Minibinder design against a Pseudomonadota methyltransferase

The target is a methyltransferase from Pseudomonadota, possibly a single domain of the protein. The site spans a set of strands and the neighbouring loops and helices, and the binder has 92 residues. Structures and outcomes here are all computed, so each verdict reflects a predicted interface and no measured affinity.

Target sequence: MEGLRPTPDRVRETVFNWLGQDCTGMQVLDLYAGTGALGFEAASRGASNVVLVEQNRQVVAQLQENKSYLLSKWPAAEGGKPPSIQIEANDVLACLKRLASAGKQFDLVALDPPFRSDLMQATLPLIKAVLKPSGLVYAEWHENMLADEAALCKALNVQEIDALRHLKAGQVHAHLFALPAV

Starting design: PPRAVKSEEDFKEQLKEINRDYKARMKELMAEAMAVMKQMKEHKAKGGSEAEMRKLRKKLRGILNLMKRALPNYKVRVGALFKLLEEWLARQ

In silico complex, binder last:
Amino acid sequence: MEGLRPTPDRVRETVFNWLGQDCTGMQVLDLYAGTGALGFEAASRGASNVVLVEQNRQVVAQLQENKSYLLSKWPAAEGGKPPSIQIEANDVLACLKRLASAGKQFDLVALDPPFRSDLMQATLPLIKAVLKPSGLVYAEWHENMLADEAALCKALNVQEIDALRHLKAGQVHAHLFALPAV
Amino acid sequence: PPRAVKSEEDFKEQLKEINRDYKARMKELMAEAMAVMKQMKEHKAKGGSEAEMRKLRKKLRGILNLMKRALPNYKVRVGALFKLLEEWLARQ
Repeated sequence: MEGLRPTPDRVRETVFNWLGQDCTGMQVLDLYAGTGALGFEAASRGASNVVLVEQNRQVVAQLQENKSYLLSKWPAAEGGKPPSIQIEANDVLACLKRLASAGKQFDLVALDPPFRSDLMQATLPLIKAVLKPSGLVYAEWHENMLADEAALCKALNVQEIDALRHLKAGQVHAHLFALPAV
Repeated sequence: PPRAVKSEEDFKEQLKEINRDYKARMKELMAEAMAVMKQMKEHKAKGGSEAEMRKLRKKLRGILNLMKRALPNYKVRVGALFKLLEEWLARQ
């Protein structure tokens, strides 16, 4: 019963409602990808390229299986080319530095590091380098990151942000924001 | 996302879907923006705090940002569909 407590599926559906349901042509970066649910959903909604980053080897094995299943069910009648889905089995911070050095930029960057870890603070300064000027950041965290926009701007190393959406579902805070001064 | 074009009728249906989605999205965001503007007007009329007015202004700015993104997304979807139409026409 999905209505008894928040679930990852309900939060994930909300994200795509916030984005307008369609991801046609988008470049998506899913940091701390877990099962890849967000990145795979973006692909099913038209994203042309999805990069999933995950360090845990057992989780990566599951990601590879999920990718194979999704691509095996990609019928030609559903539309043109299948999406590019890349699984990066590596440390997120190292991956971000490599992507930035290669000049790779994304329309959507998703952040879901382990709650209460130092990884959110370590990751935030690296985001602007991989975000397109019109790009969006989606973040899940254990507290409302938009409650103190000055602190968030400092962590991102930017002068301001555009706070677009926030939702609290159970113990999860979900956020959508943009970096207009990027 | 646009799908391969199978017929003239299919192209028309896909275009109608894209147009309907865009119109619904803009209507939803406009209604949300209007609701926030009403809250701002009511808050100002009762002499409410500047801190709360600032929160309402930021909320409105966020909604307007999403509205500004809706048009480029629509253009990308239409462009993708027209490319698929060109591919279908080339096969005829």

The target's strands present Leu136, Leu164 and Ala178 alongside the charged Asp162 and Arg165, while a loop presents Asp22 and Thr24. The binder meets the site mostly through its second helix, with further contacts from its first helix and N-terminal loop. Each variant is built on, and compared with, the working design, meaning the best one so far.

R25I/R61K/R69F replaces three binder arginines. Arg25 hydrogen bonds to the backbone of target Trp18, Arg61 to that of Ile161 and Arg69 to that of Ser134, and Arg61 also forms a salt bridge with target Asp162. The variant ranks far lower and cannot be placed reliably on the target. Lost hydrogen bonds may be responsible, though no single edit can be blamed.

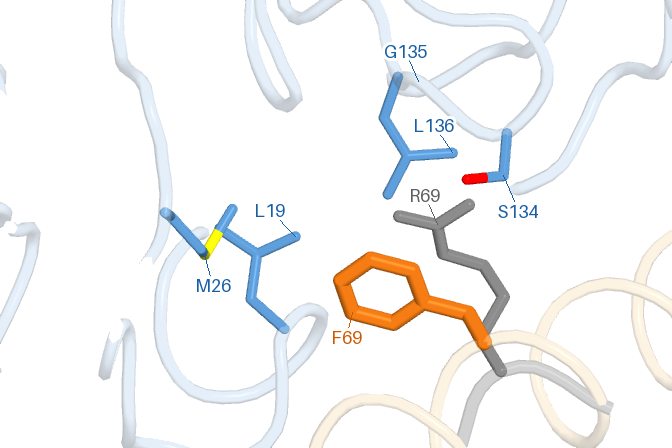
R69F beside target Ser134 and Leu136, with the old side chain in gray, the new one in orange and target residues in blue. Throughout, dashed lines are the polar contacts of just the one model drawn; the discussion ignores those that don't recur across predictions.

R61D/N65M/R77M alters the second helix, where Arg61 and Asn65 bond to target Asp162, and Arg77 pairs with target Asp22 while resting against Thr24. The combination is predicted to be very damaging. No clear binding mode emerges, plausibly because two salt bridges go and the new aspartate would face an acidic partner.

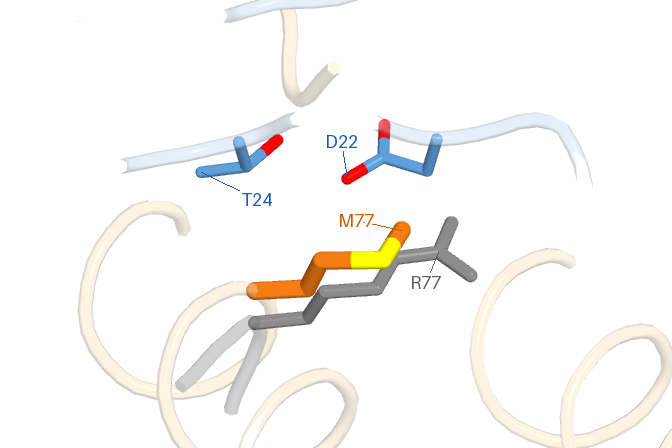
R77M beside target Asp22 and Thr24.

In R25V/E32Y/R69L, the old residues are the arginines that bond to the target backbone at Trp18 and Ser134, plus Glu32, which pairs with target Arg165. This variant underperforms badly in silico, and its placement is uncertain. Valine and leucine side chains cannot hydrogen bond, and tyrosine lacks glutamate's charge, so several losses may add up.

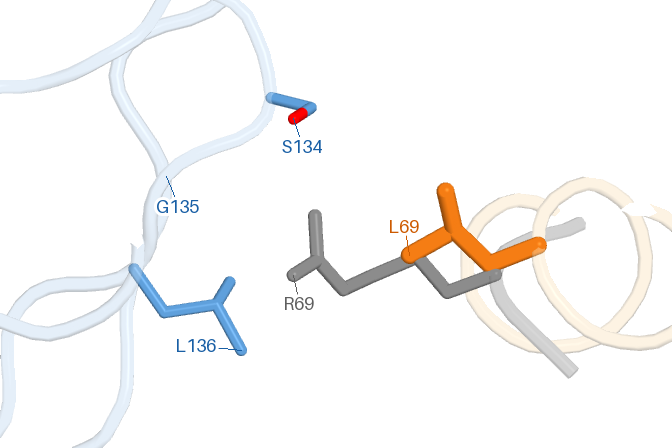
R69L near target Ser134 and Leu136, with the variant overlaid on the earlier design's pose.

R3H/K6Y/R25V changes Arg3, which lies against target Glu78, Lys6, which grazes target Ala77, and Arg25, bonded to target Trp18. It is predicted to destabilize the complex greatly. Without a dependable model of the new contacts, effects in the binder's loop and first helix cannot be separated.

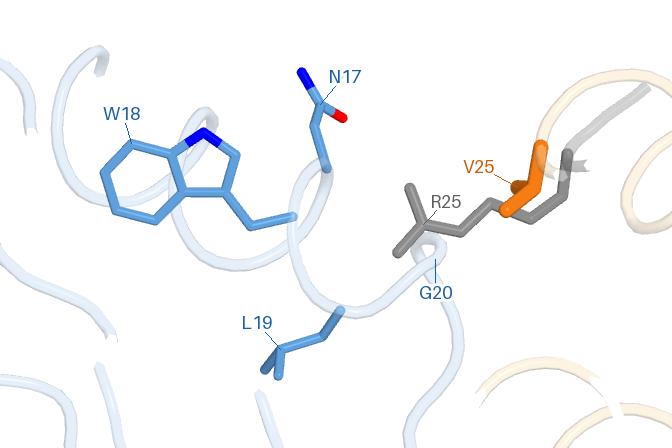
R25V beside target residues Asn17 to Gly20.

R3E/R25K/E32Q reverses the charge next to target Glu78, keeps a positive charge by target Trp18 and neutralizes the partner of target Arg165. The result ranks far lower, with no settled position on the target. Repulsion from Glu78 and the missing salt bridge are both possible causes.

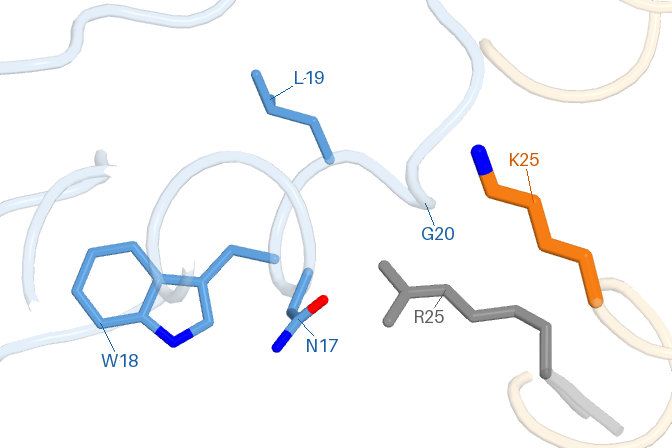
R25K beside target residues Asn17 to Gly20.

R3V/I63W/R69L removes the arginines touching target Glu78 and Ser134 and enlarges binder Ile63, which has no consistent target contact. These edits are predicted to be highly damaging, and the interface is left undefined. Losing Arg69 may matter, although a bulky tryptophan could also disturb the binder's own packing.

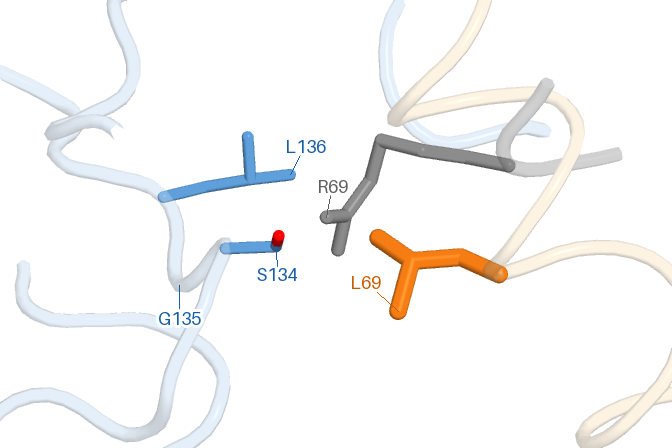
R69L beside target Ser134, Gly135 and Leu136.

P1T/P2R/V76M concerns nonpolar binder residues: Pro1 sits against target Arg45 and Gly46, Pro2 brushes Thr24 and Glu78, and Val76 leans on Thr24. In silico it underperforms by a wide margin and yields no trustworthy complex. The N-terminus may loosen without its prolines, or methionine may be too long for the space by Thr24.

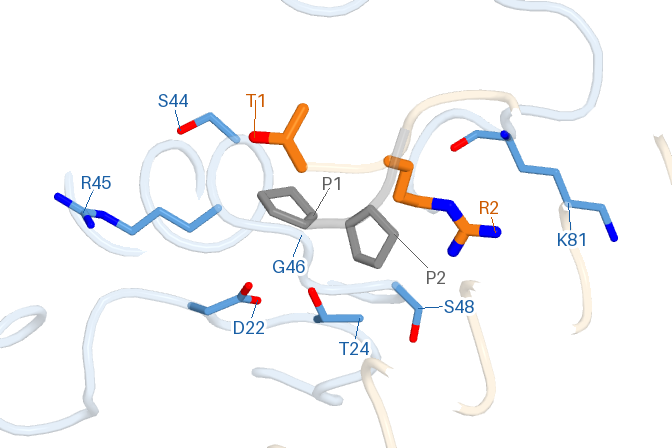
P1T and P2R near target Asp22, Thr24, Arg45 and Gly46.

L29F/R61W/R69N enlarges Leu29, in light contact with target Arg165, and replaces the arginines that reach target Asp162 and Ser134. It ranks far below the working design. Its contacts cannot be read reliably, but neither tryptophan nor asparagine supplies the positive charge that this acidic region may favor.

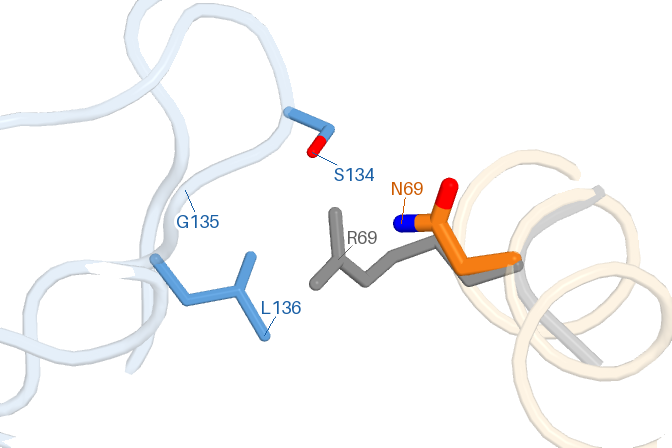
R69N near target Ser134 and Leu136, with the variant superimposed on the earlier design's pose.

E32N/R61L/R77Q puts neutral residues in place of the binder's salt-bridge partners for target Arg165, Asp162 and Asp22. The prediction is a strongly destabilized complex with no well-defined arrangement. This suggests that the charge pairs matter as a group, without showing which matters most.

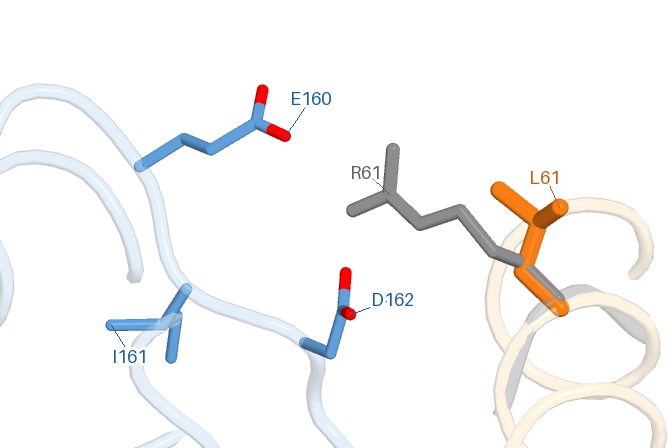
R61L near target Glu160, Ile161 and Asp162, with the variant overlaid on the earlier design's pose.

R3M/R25M/G62K swaps the arginines at target Glu78 and Trp18 for methionines and adds a side chain at Gly62, which just reaches target Leu164. The variant ranks much lower, and its docking is unresolved. One possibility is that lysine crowds a spot where glycine lets the helix approach closely.

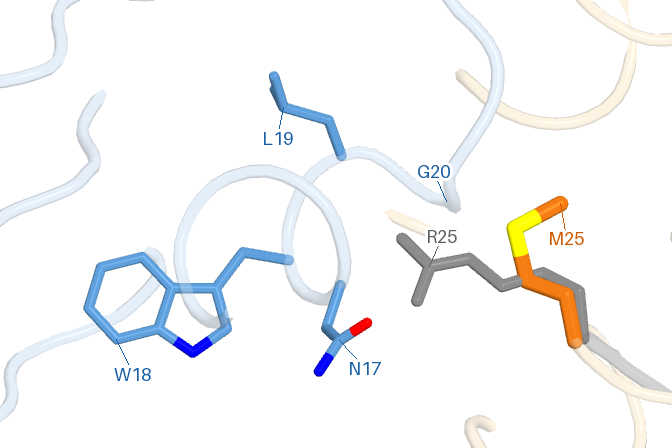
R25M near target residues Asn17 to Gly20, with the variant set onto the earlier design's pose.

R25I/P72K/V76T replaces Arg25, which bonds to target Trp18 but also lies near the like charge of target Arg165, along with Pro72, which has no steady contact, and Val76, on target Thr24. It is predicted to be advantageous and becomes the working design. Ile25 lightly touches target Trp18, Leu19 and Gly20, Lys72 grazes Asp107 and Ser134, and Thr76 keeps the Thr24 contact. Elsewhere, binder Lys58 gains a hydrogen bond to the backbone of target Ile161, and Asn73 settles against target Asp22.

The new side chains add little contact, so the benefit may come from removing a proline within a helix or from easing charge repulsion. The Arg25 hydrogen bond is evidently dispensable here, which casts suspicion on the other edits in R25I/R61K/R69F.

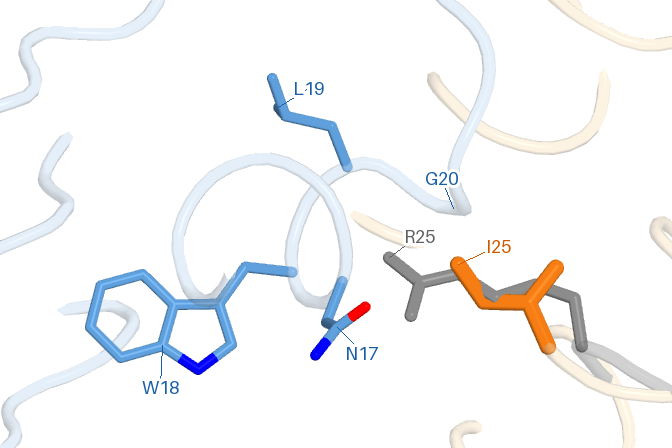
R25I beside target residues Asn17 to Gly20.

L29H/K58H/N73R edits Leu29, near target Arg165; Lys58, which pairs with target Glu149 and bonds to Ile161; and Asn73, which hydrogen bonds to both the backbone and side chain of target Asp22. It underperforms severely in silico, leaving no credible binding geometry. Histidine probably lacks the reach and charge of lysine, and arginine may be too long to copy asparagine's bonds despite its complementary charge.

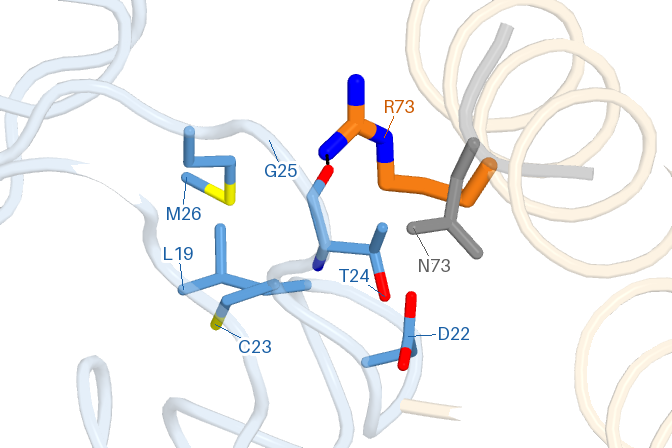
N73R beside target Leu19 and residues Asp22 to Met26.

P1N/T76S/A80Q changes Pro1, against target Arg45 and Gly46, Thr76, against target Thr24, and Ala80, which only skims that threonine. The variant ranks far lower. Asn1 touches target Gly46 and bonds through its backbone to Asp22, but no longer rests on Arg45. Ser76 hardly reaches Thr24, and Gln80 finds no lasting partner. The added hydrogen bond seems not to repay the lost packing, including that of the Thr76 methyl group.

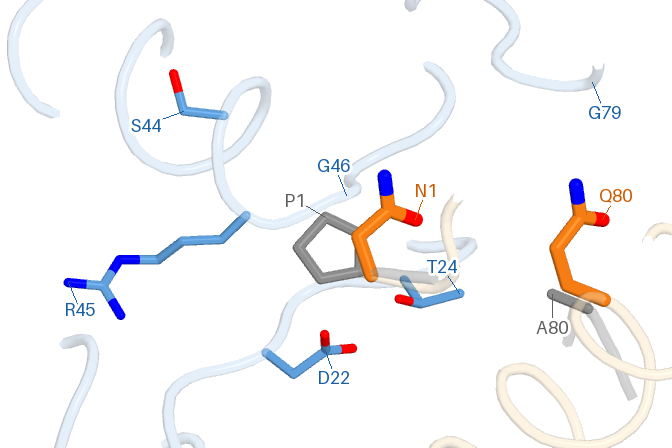
P1N and A80Q with target Asp22, Thr24, Arg45 and Gly46.

N65I/K72L/A80K replaces three residues with only marginal contacts in the working design: Asn65 by target Asp162, Lys72 by Asp107 and Ser134, and Ala80 by Thr24. It is predicted to stabilize the complex greatly, and all three edits carry forward. Ile65 nestles against target Asp162, Leu164 and Ala178, Lys80 and the unchanged Pro2 rest on target Thr24, and Leu72 has no steady contact. Covering the nonpolar strand surface with isoleucine is a likely contributor, though no variant isolates it.

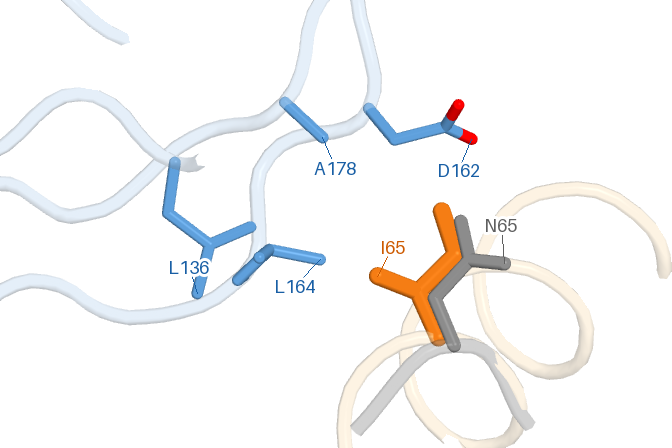
N65I beside target Leu136, Asp162, Leu164 and Ala178.

L66Q/R77Y/K80H alters Leu66, which lies on target Leu164, Arg77, the partner of target Asp22, and Lys80, on target Thr24. The set is predicted to be very damaging, and the binder's position becomes uncertain. A polar amide probably suits Leu164 poorly, and tyrosine cannot keep the salt bridge.

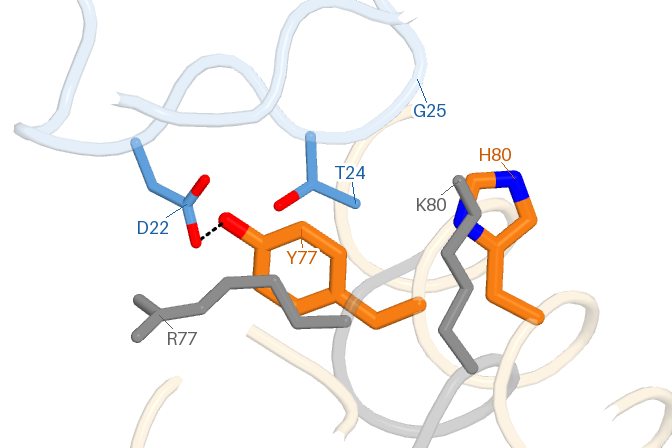
R77Y and K80H beside target Asp22, Thr24 and Gly25.

G62N/I65L/L66K changes the binder residues around target Leu164, which Gly62 touches lightly and Ile65 and Leu66 press against. It ranks far lower than the working design and gives no reliable interface. Placing a charge on a nonpolar patch is a plausible cause, but added bulk at position 62 or altered branching at 65 could contribute.

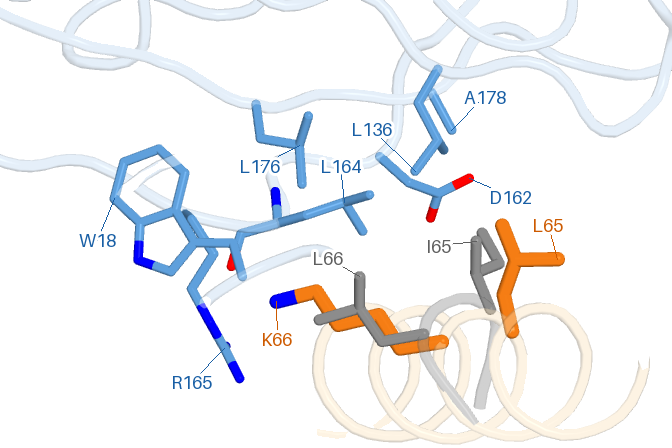
I65L and L66K near target Asp162, Leu164 and Ala178, with the variant overlaid on the earlier design's pose.

The best design overall carries R25I/N65I/P72L/V76T/A80K. It ranks far higher than the starting design, and its interface is predicted with confidence.

Final design: PPRAVKSEEDFKEQLKEINRDYKAIMKELMAEAMAVMKQMKEHKAKGGSEAEMRKLRKKLRGILILMKRALLNYKTRVGKLFKLLEEWLARQ

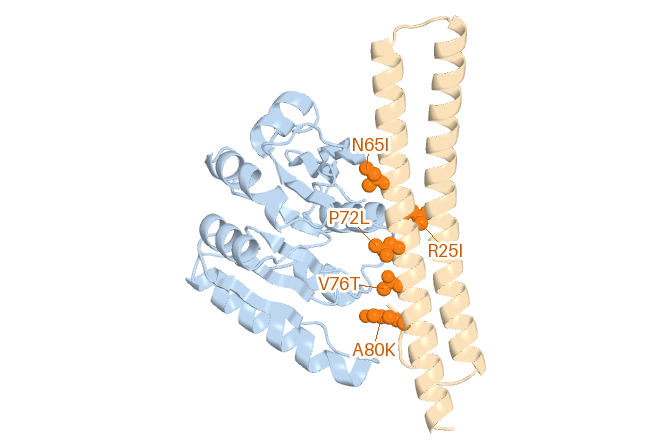
The whole final complex, with the target in pale blue, the binder in pale orange and side chains that differ from the start as orange spheres.

Against this target, the predictions favor a helix with a small nonpolar centre flanked by matched charges. Binder Ile65 and Leu66 cover the patch around target Leu164, with a small residue, Gly62, beside them. Positive side chains meet the target's acids: Lys58 pairs with Glu149, Arg61 with Glu160 and Asp162, Arg69 with Asp107, and Arg77 with Asp22. Binder Glu32 supplies the opposite charge for target Arg165. At the target's loop, Asn73 provides a short amide for hydrogen bonding to Asp22, while Pro2, Thr76, Arg77 and Lys80 gather around Thr24. Binder Pro1 rests on target Arg45 and Gly46.

The favored design also has a compact, branched side chain at position 76 and no proline at 72, and it needs no arginine at 25. The predictions argue against stripping the salt bridges, putting polar or charged groups against target Leu164, and replacing the N-terminal prolines. Because every variant combines edits, these preferences are better supported as a pattern than at any single position.